# Refining a nanobody against an Mth938-like domain-containing protein

The starting design was a nanobody modelled against an Mth938-like domain-containing protein, which it met with all three binding loops, CDR1 to CDR3.

Target: MVVDGRRYTSDLIIRPDGVLDGWWRKEGHRLHLEDLDKALEAEPEVLVVGTGYAGLMKVPKDVREALSARGIEVVVESTRKAWRTYNRLVEEGRRVVAAFHLTC

Starting nanobody: QVQLQESGGGLVQAGGSLRLSCAASGNTYNLYRMGWYRQAPGKERELVASIIINGGTNYADSVKGRFTISRDNAKNTVYLQMNSLKPEDTAVYYCAAGGLRITDYPSYSEEYYKYWGQGTQVTVSS

The two are predicted to dock like this:
């Protein structure tokens, strides 16, 4: 994945002010709400979650509900689709943060 | 959408100075990169200088040491201080801005700049 001309191969968070590479998560194929602390610091209107290029990361219902309760629109897609969704939302002027699992 | 408004262009003698300003308005949440391009008659538009939100800058070789880009993130405004101006600097100067963009290939083009100003004329007389 290339962000602003730089290649990234590890899980990452993309915020309006830059990229946080080396995004560490508690479990490899399951997203936890505490994994999102750095994403939520940016106060997104929309959080785009990429579940891996094969789409294998689970985003549990309780995590999605907790984000929705905070007023955050959540988009959950395979990373293959999610990066295009991220680009579109940025071009539309939304306050968007991405959290991407970059492998399987 | 984002609107960009340039100001500060005009006519100046060679060796003189000008300061350009560009104010962004609208949905300014995603202005990671801002910059200045210029286009002289009969030439392709070229990068002059760019700056990212954390202050990192890039300059065309032709302006290094003479031009300085800066930004005020609180005002969503970018500036270009142009010193030691030459007749060759005569052009329309365009403000440009854009957010972080993802590709599956390296990108080296203007495609990072989604928003463009109308341009301001800079004329340097000999």
């Amino acid at each position: 994945m290339v962000v602003d001309g730089r290649r990234y191969t590890s899980d990452l968070i993309i915020r309006p002010d830059g990229v946080l590479d080396g995004w560490w998560r508690k479990e490899g194929h399951r997203l936890h709400l505490e994994d999102l602390d750095k994403a939520l610091e940016a106060e997104p209107e929309v959080l785009v979650v990429g579940t891996g290029y094969a789409g294998l990361m689970k985003v549990p219902k309780d995590v999605r509900e907790a984000l929705s309760a905070r007023g955050i629109e959540v988009v959950v897609e395979s990373t293959r689709k999610a990066w295009r969704t991220y680009n579109r939302l940025v071009e539309e002027g939304r306050r968007v943060v991405a959290a991407f699992h970059l492998t399987c | 959408q984002v609107q960009l408004q340039e100001s500060g262009g005009g006519l100046v003698q060679a060796g003189g100075s000008l300061r350009l300003s560009c104010a962004a308005s609208g949905n300014t949440y995603n202005l990671y990169r801002m910059g200045w391009y210029r286009q002289a008659p009969g030439k392709e538009r070229e990068l002059v200088a760019s700056i990212i939100i954390n202050g990192g800058t890039n300059y065309a070789d032709s302006v290094k040491g003479r031009f300085t880009i800066s930004r005020d993130n609180a005002k969503n405004t970018v500036y270009l201080q142009m010193n030691s101006l030459k007749p060759e600097d005569t052009a329309v100067y365009y403000c440009a801005a854009g957010g972080l963009r993802i590709t599956d290939y390296p990108s080296y083009s203007e495609e990072y700049y989604k928003y463009w100003g109308q341009g301001t004329q800079v004329t340097v007389s000999s």

Residues are numbered sequentially along each chain, not by an antibody scheme. Every structure and every effect on binding described here came from computation rather than experiment.

In CDR3, Arg101 and Thr103 made backbone hydrogen bonds to target Asp4 and Val2, while Leu100 and Ile102 lay against a largely hydrophobic surface that included target Ile14. In CDR1, Tyr29 and Asn30 met the target loop containing Arg94 and Arg95, and Arg33 paired with target Asp4. Ile53 of CDR2 rested on target Asp17.

## Round 1: R101M

Besides its backbone bond, binder Arg101 formed a salt bridge with target Glu91. With methionine there, the nanobody was predicted to bind better, and it became the best design so far.

Met101 kept the backbone bond and lay along target Asn87, Val90 and Glu91. Covering this helix face with a nonpolar chain probably outweighed the loss of the salt bridge and of some contacts elsewhere.

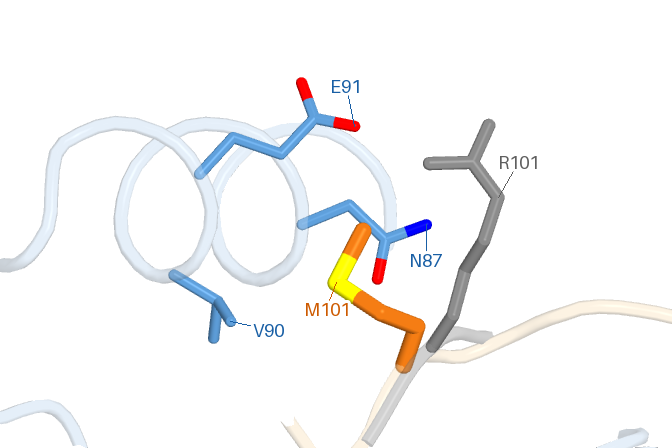
R101M beside target Asn87, Val90 and Glu91, with the old side chain gray, the new one orange and target residues blue. Dashes in these pictures mark polar contacts in a single prediction; a bond that most other predictions lack is treated as absent in the text.

## Round 2: Y29R + Y32G

In CDR1, Tyr29 leaned on target Arg95 and Tyr32 on target Asp17. The predicted effect of replacing both was strongly negative.

Arg29 gained a salt bridge to target Glu45 and a backbone hydrogen bond to target Arg95, but Gly32 only grazed target Pro16. Lost ring packing may have cost more than the polar contacts returned, although neither change was isolated.

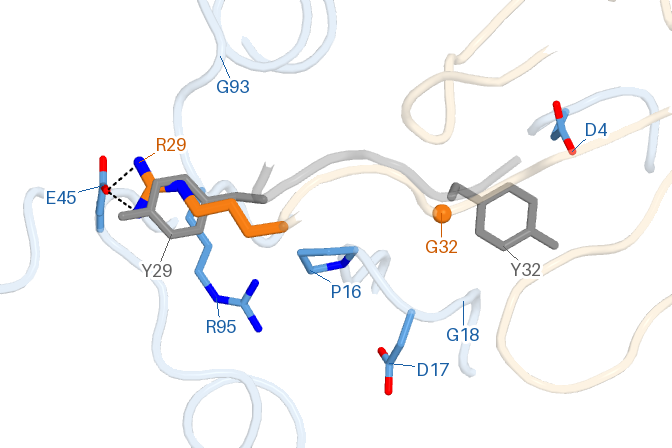
Y29R + Y32G, with target residues including Pro16, Asp17, Glu45 and Arg95.

## Round 3: L100Q + I102L

Binder Leu100 touched target Val3, Asp4, Ile14 and Gly18, while Ile102 sat among target Met1, Ile14, Trp83, Tyr86 and Phe100. The variant was predicted to bind far worse.

It could not be placed reliably on the target. A polar glutamine may suit this greasy surface poorly, and leucine branches differently from isoleucine, so either change could have spoiled the fit.

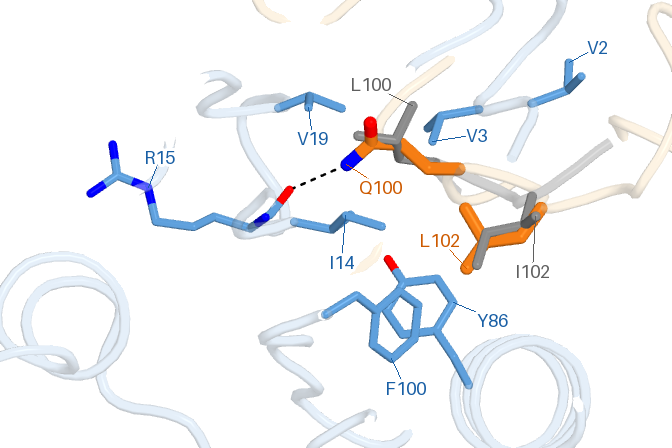
L100Q + I102L, with target residues including Val3, Ile14, Tyr86 and Phe100.

## Round 4: T103I + Y105S

In CDR3, Thr103 bonded backbone to backbone with target Val2 and Gly5, whereas Tyr105 had no lasting target contact. The predicted effect was positive, and both changes were carried forward.

Ile103 preserved those bonds, Ser105 remained unengaged, and binder Tyr32 regained a contact with target Asp4. Isoleucine suits an extended backbone, which may have helped, but the contacts did not show which change mattered.

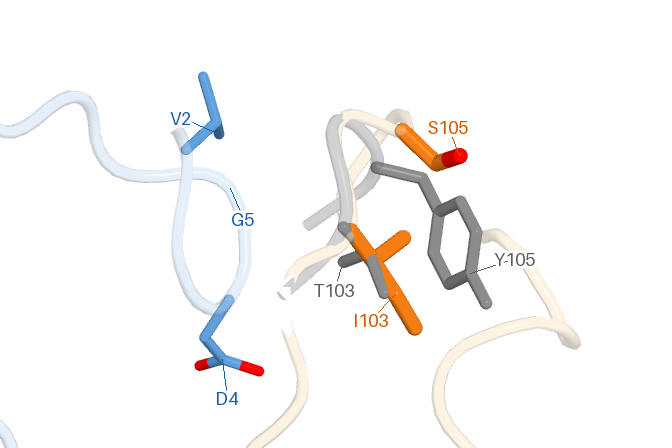
T103I + Y105S near target Val2, Asp4 and Gly5.

## Round 5: I53L + G99Y

Ile53 in CDR2 lay against target Asp17, and Gly99 in CDR3 brushed target Val90. Predicted binding was essentially unchanged, so the pair was set aside.

Leu53 kept the same partner. Tyr99 settled against target Val90 while binder Asn30 lost that contact, suggesting an exchange with little net gain.

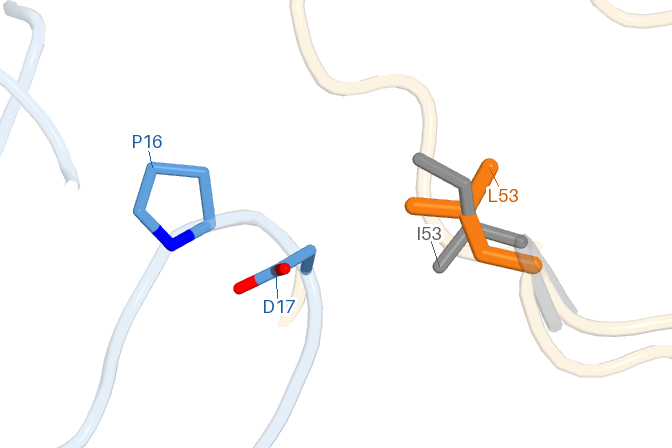
I53L beside target Pro16 and Asp17.

## Round 6: N30Q + G98A

Asn30 in CDR1 touched target Val90 and hydrogen-bonded to the backbone of target Arg94; Gly98 in CDR3 had no regular partner. The predicted effect was about neutral, and neither change was kept.

The longer Gln30 retained these contacts and also reached target Gly93, while Ala98 stayed unengaged. New hydrogen bonds elsewhere may have been offset by binder Tyr32 and Tyr112 losing their packing against target Asp4.

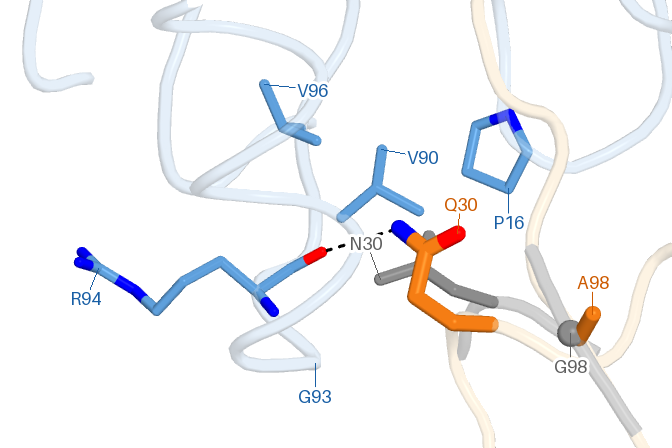
N30Q + G98A, with target residues including Val90, Gly93 and Arg94.

## Round 7: Y29H + Y112H

Tyr29 in CDR1 rested on target Arg95, and Tyr112 in CDR3 on target Asp4. With histidine at both positions, predicted binding was much worse.

His29 still met target Arg95, but His112 left target Asp4 and only skimmed target Glu91. Binder Ile103 also lost its bond to target Gly5, and Asp104 its contact with target Val2. These losses pointed toward a disturbed CDR3, without proving which change was responsible.

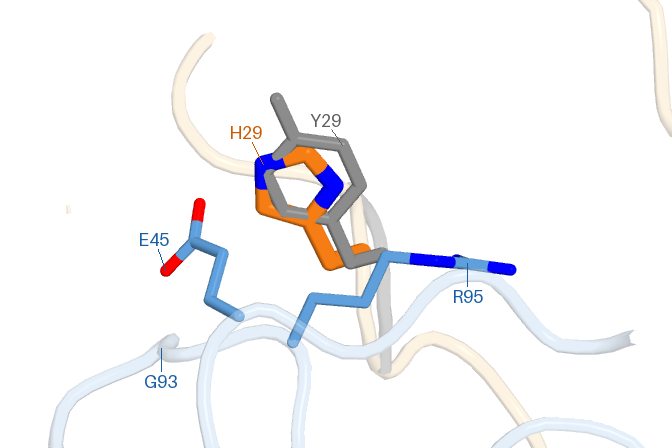
Y29H near target Glu45, Gly93 and Arg95.

## Round 8: Y32L + K114Y

Binder Tyr32 spanned target Asp4 and Asp17, while Lys114 in CDR3 scarcely reached target Glu91. This pair had a large negative predicted effect.

No dependable model of the complex emerged. Leucine may have been a poor substitute for a flat ring, but removing a positive charge near the target glutamate could also have contributed.

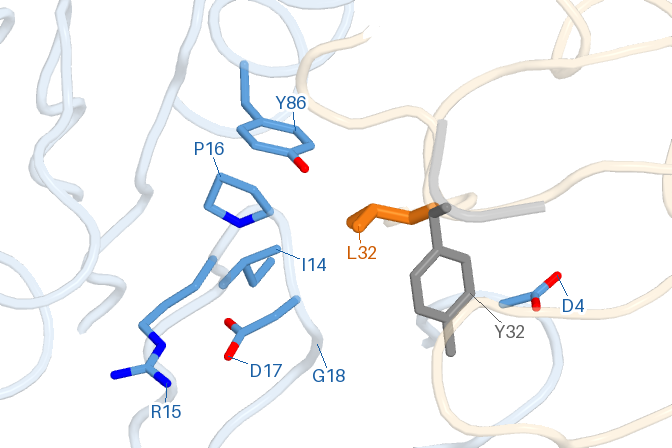
Y32L, with target residues including Asp4, Pro16, Asp17 and Gly18.

## Round 9: P106D

Pro106 lay in CDR3 without consistently touching the target. Aspartate in its place was predicted to make binding far worse.

Asp106 likewise found no partner. Binder Asp104 lost contact with target Val2, and Tyr112 gained a hydrogen bond to target Gly5. An altered loop shape was possible, but these small shifts did not explain so large a loss.

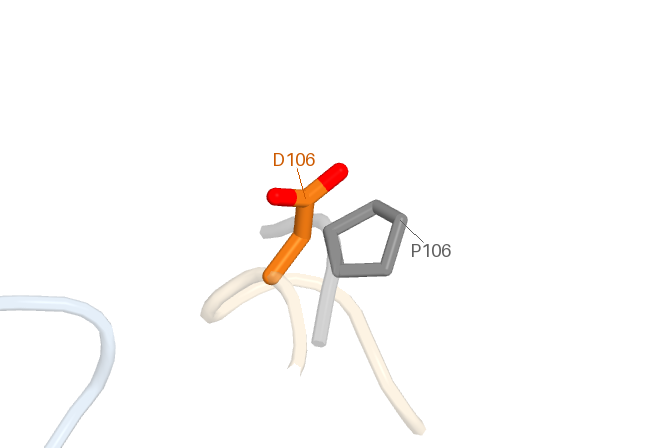
P106D, with no target residue close enough to be drawn.

## Round 10: R33S

Arg33 in CDR1 formed a salt bridge with target Asp4. Shortening it to serine had a strongly negative predicted effect.

The variant's position on the target was uncertain. Serine has neither the reach nor the charge of arginine, and because this change stood alone, it suggested that the salt bridge was an important anchor.

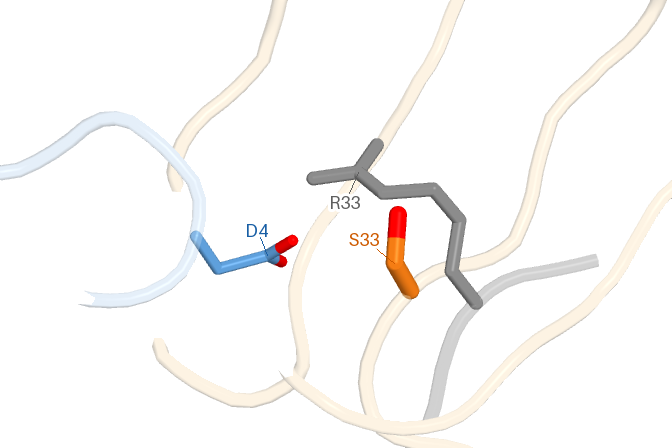
R33S beside target Asp4.

## Round 11: M101K

Binder Met101 covered target Asn87, Val90 and Glu91. The lysine variant was predicted to bind worse than the best design so far.

Lys101 kept the backbone bond and restored a salt bridge to target Glu91, but gave up packing against target Asn87 and Val90. As in round 1, nonpolar coverage of the helix appeared more valuable than an ion pair, whose partners must shed water to meet.

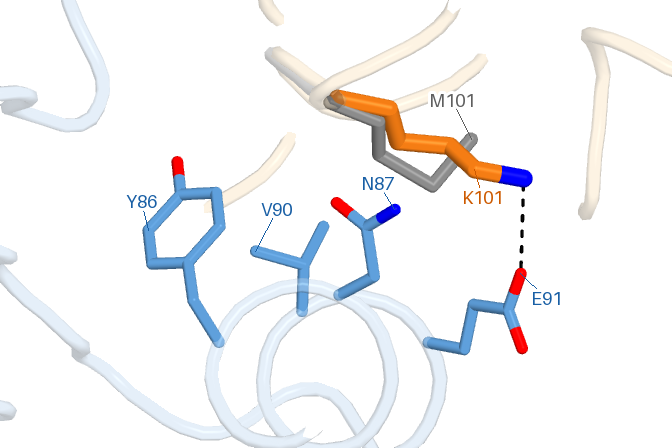
M101K beside target Tyr86, Asn87, Val90 and Glu91.

## Round 12: N30Q + P106D

Binder Asn30 contacted target Val90 and the backbone of target Arg94, while Pro106 had no persistent partner. Predicted binding stayed about level, and the best design so far was retained.

Gln30 again added target Gly93, to which binder Asn27 also bonded, and Asp106 remained free. Since P106D alone had been very costly, N30Q seemed to compensate, though the contacts gave no clear mechanism. Proline was evidently not required in every setting.

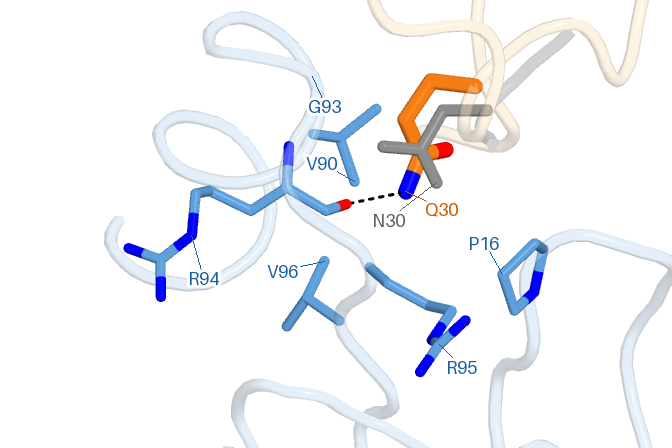
N30Q, with target residues including Val90, Gly93, Arg94 and Arg95.

## Round 13: D104G

Asp104 in CDR3 lay against target Val2. When it became glycine, the nanobody was predicted to bind much worse.

Gly104 made only glancing contact with target Val2 and Gly5, and binder Tyr112 came away from target Asp4. Besides removing a side chain, glycine may have loosened the loop next to its backbone bonds with the target.

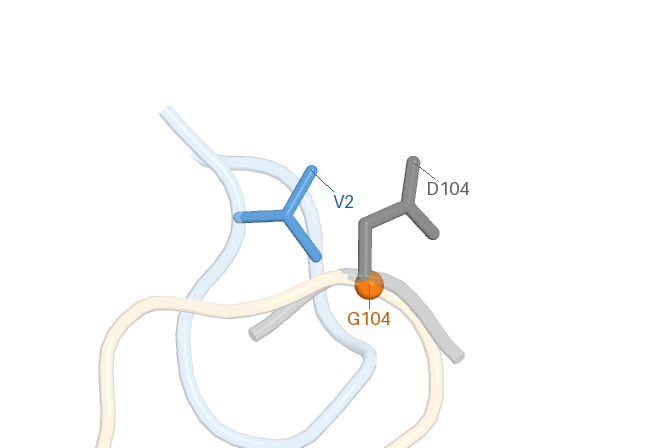
D104G beside target Val2.

## Round 14: Y32W

The ring of binder Tyr32 rested on target Asp4 and Asp17. Enlarging it to tryptophan made little predicted difference, and tyrosine was kept.

Trp32 held both contacts, reached target Gly18 and hydrogen-bonded to target Asp4. However, binder Asn30, Asp104 and Tyr112 lost packing, so the local gains may have been cancelled elsewhere.

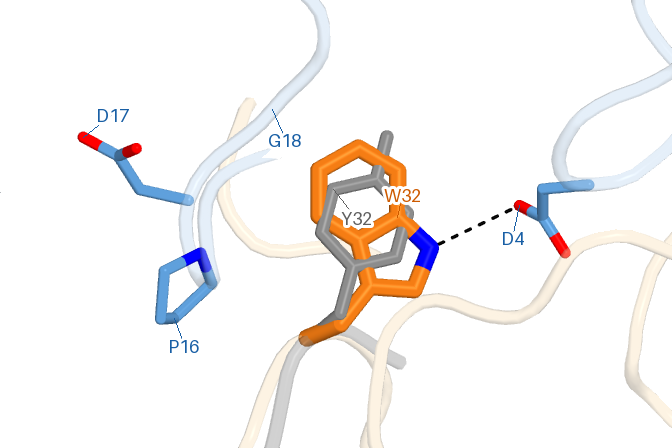
Y32W beside target Asp4, Pro16, Asp17 and Gly18.

## Round 15: G99M + L100K

Binder Gly99 just reached target Val90, and Leu100 nestled against the target patch around Val3 and Ile14. The predicted effect was large and negative.

The modelling gave no trustworthy placement. Burying a lysine charge among nonpolar groups would probably be costly, although crowding by Met99 could not be excluded.

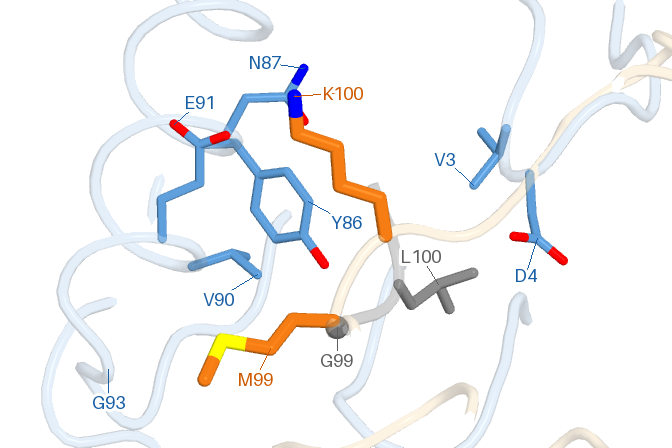
G99M + L100K laid onto the earlier design's pose, with target residues including Val3, Asp4, Tyr86 and Val90.

## Round 16: Y29H + M101L

Binder Tyr29 leaned on target Arg95, while Met101 lay along target Asn87, Val90 and Glu91. This variant was predicted to bind better and became the best design so far.

His29 packed against target Arg94 and Arg95 and hydrogen-bonded to the target backbone from Gly93 to Arg95. Leu101 kept the contacts of methionine with a less flexible chain. Either could have helped. His29 had not made these bonds in round 7, so its contribution may have depended on the accompanying change.

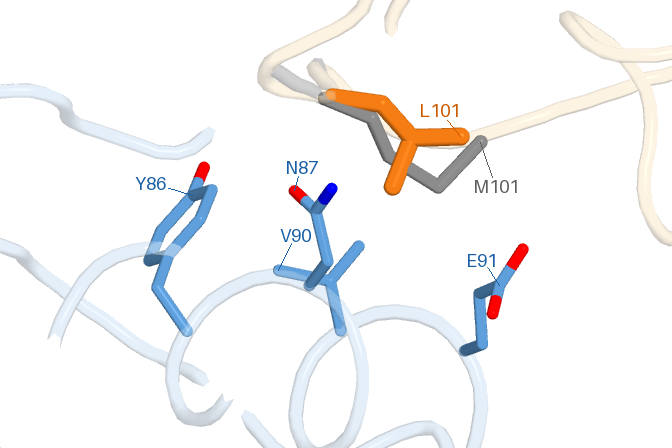
M101L beside target Tyr86, Asn87, Val90 and Glu91.

## Round 17: N30Q + E111S

Binder Asn30 still met target Val90 and Arg94, and Glu111 in CDR3 had no stable target contact. Together, the changes made predicted binding far worse.

No reliable complex was available to explain why. Gln30 had been tolerated earlier, so it may have fitted poorly beside the new His29, or Glu111 may have supported CDR3 indirectly.

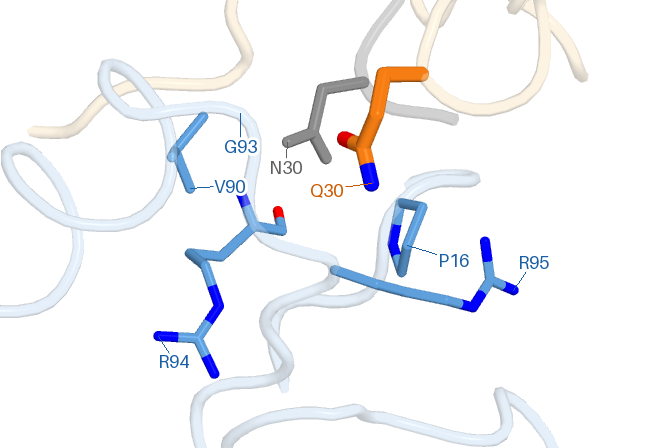
N30Q near target Pro16, Val90, Gly93, Arg94 and Arg95.

## Round 18: N30V + I102L

Binder Asn30 bonded to the backbone of target Arg94, and Ile102 occupied the target site lined by Trp83, Tyr86 and Phe100. A strongly negative predicted effect followed.

Val30, lacking an amide, held no steady contact. Leu102 stayed in place but traded packing against target Met1 for target Val3 and Asn87, and binder Ile103 lost its backbone bond to target Val2. Both loops were affected, so either change could have been responsible.

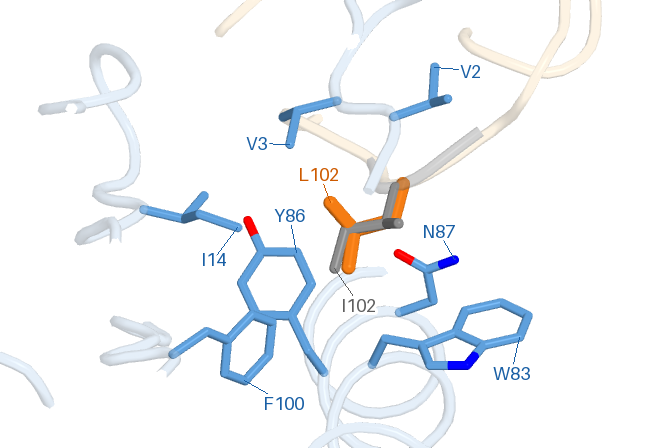
I102L, with target residues including Val3, Ile14, Trp83, Tyr86 and Phe100.

## Round 19: L100F

Binder Leu100 fitted against target Val3, Asp4, Ile14 and Gly18, with its backbone bonded to target Tyr86. The phenylalanine variant was predicted to bind far worse.

It found no well-defined position on the target. Hydrophobicity alone was apparently insufficient, probably because the rigid ring was too bulky for a space that suited leucine.

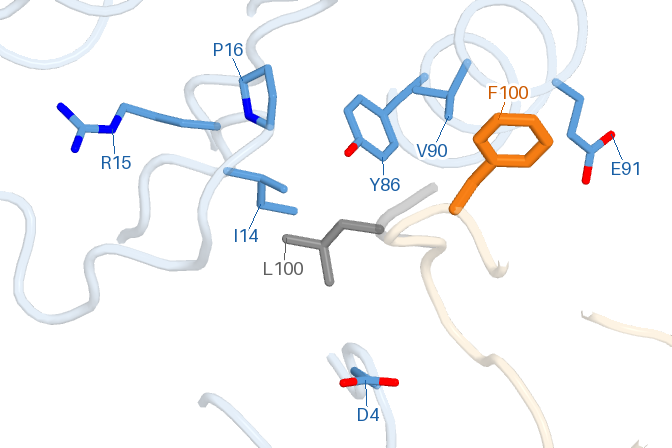
L100F, with target residues including Asp4, Ile14, Tyr86 and Val90.

## The final design

The best design overall came from round 16 and differed from the start by Y29H + R101L + T103I + Y105S. It was predicted to bind far better than the starting nanobody, and its interface was modelled with confidence.

Final nanobody: QVQLQESGGGLVQAGGSLRLSCAASGNTHNLYRMGWYRQAPGKERELVASIIINGGTNYADSVKGRFTISRDNAKNTVYLQMNSLKPEDTAVYYCAAGGLLIIDSPSYSEEYYKYWGQGTQVTVSS

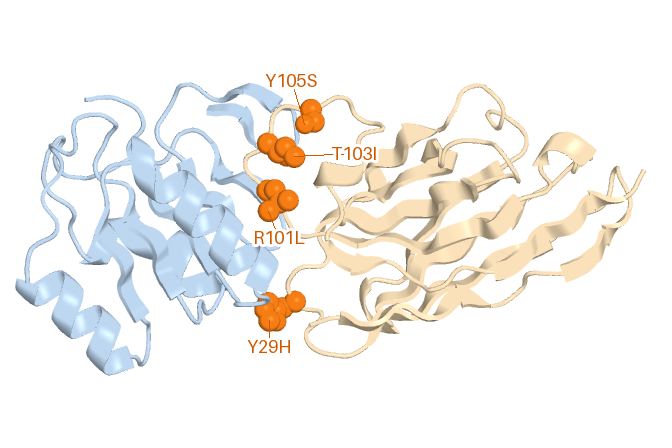
The whole final complex, with the target pale blue, the binder pale orange and the side chains that differ from the start as orange spheres.

## What this target wants from a binder

The predictions favored a hydrophobic stretch of CDR3 held by backbone hydrogen bonds to target Val2, Asp4 and Gly5. Binder Leu100 and Ile102 supplied closely fitting aliphatic chains for the target's strands and helix. At binder position 101, methionine or leucine suited the helix face, whereas arginine and lysine did less well despite their salt bridges. Ile103 was favored together with Ser105, and Asp104 was preferred to glycine.

Around this core, the predictions favored binder Arg33 opposite target Asp4, an aromatic ring at position 32 across target Asp4 and Asp17, and retention of Tyr112. Hydrogen-bonding side chains at binder positions 29 and 30, here histidine and asparagine, suited the target backbone from Gly93 to Arg95.

The clearest things to avoid were phenylalanine at binder position 100, positive charge at 101, glycine at 104 and loss of Arg33. Polar residues at 100 and leucine at 102 were also suspect, though tested only in pairs. Even a position away from the target, such as binder 106, could strongly alter predicted binding, so each change needed judging in the sequence that would carry it.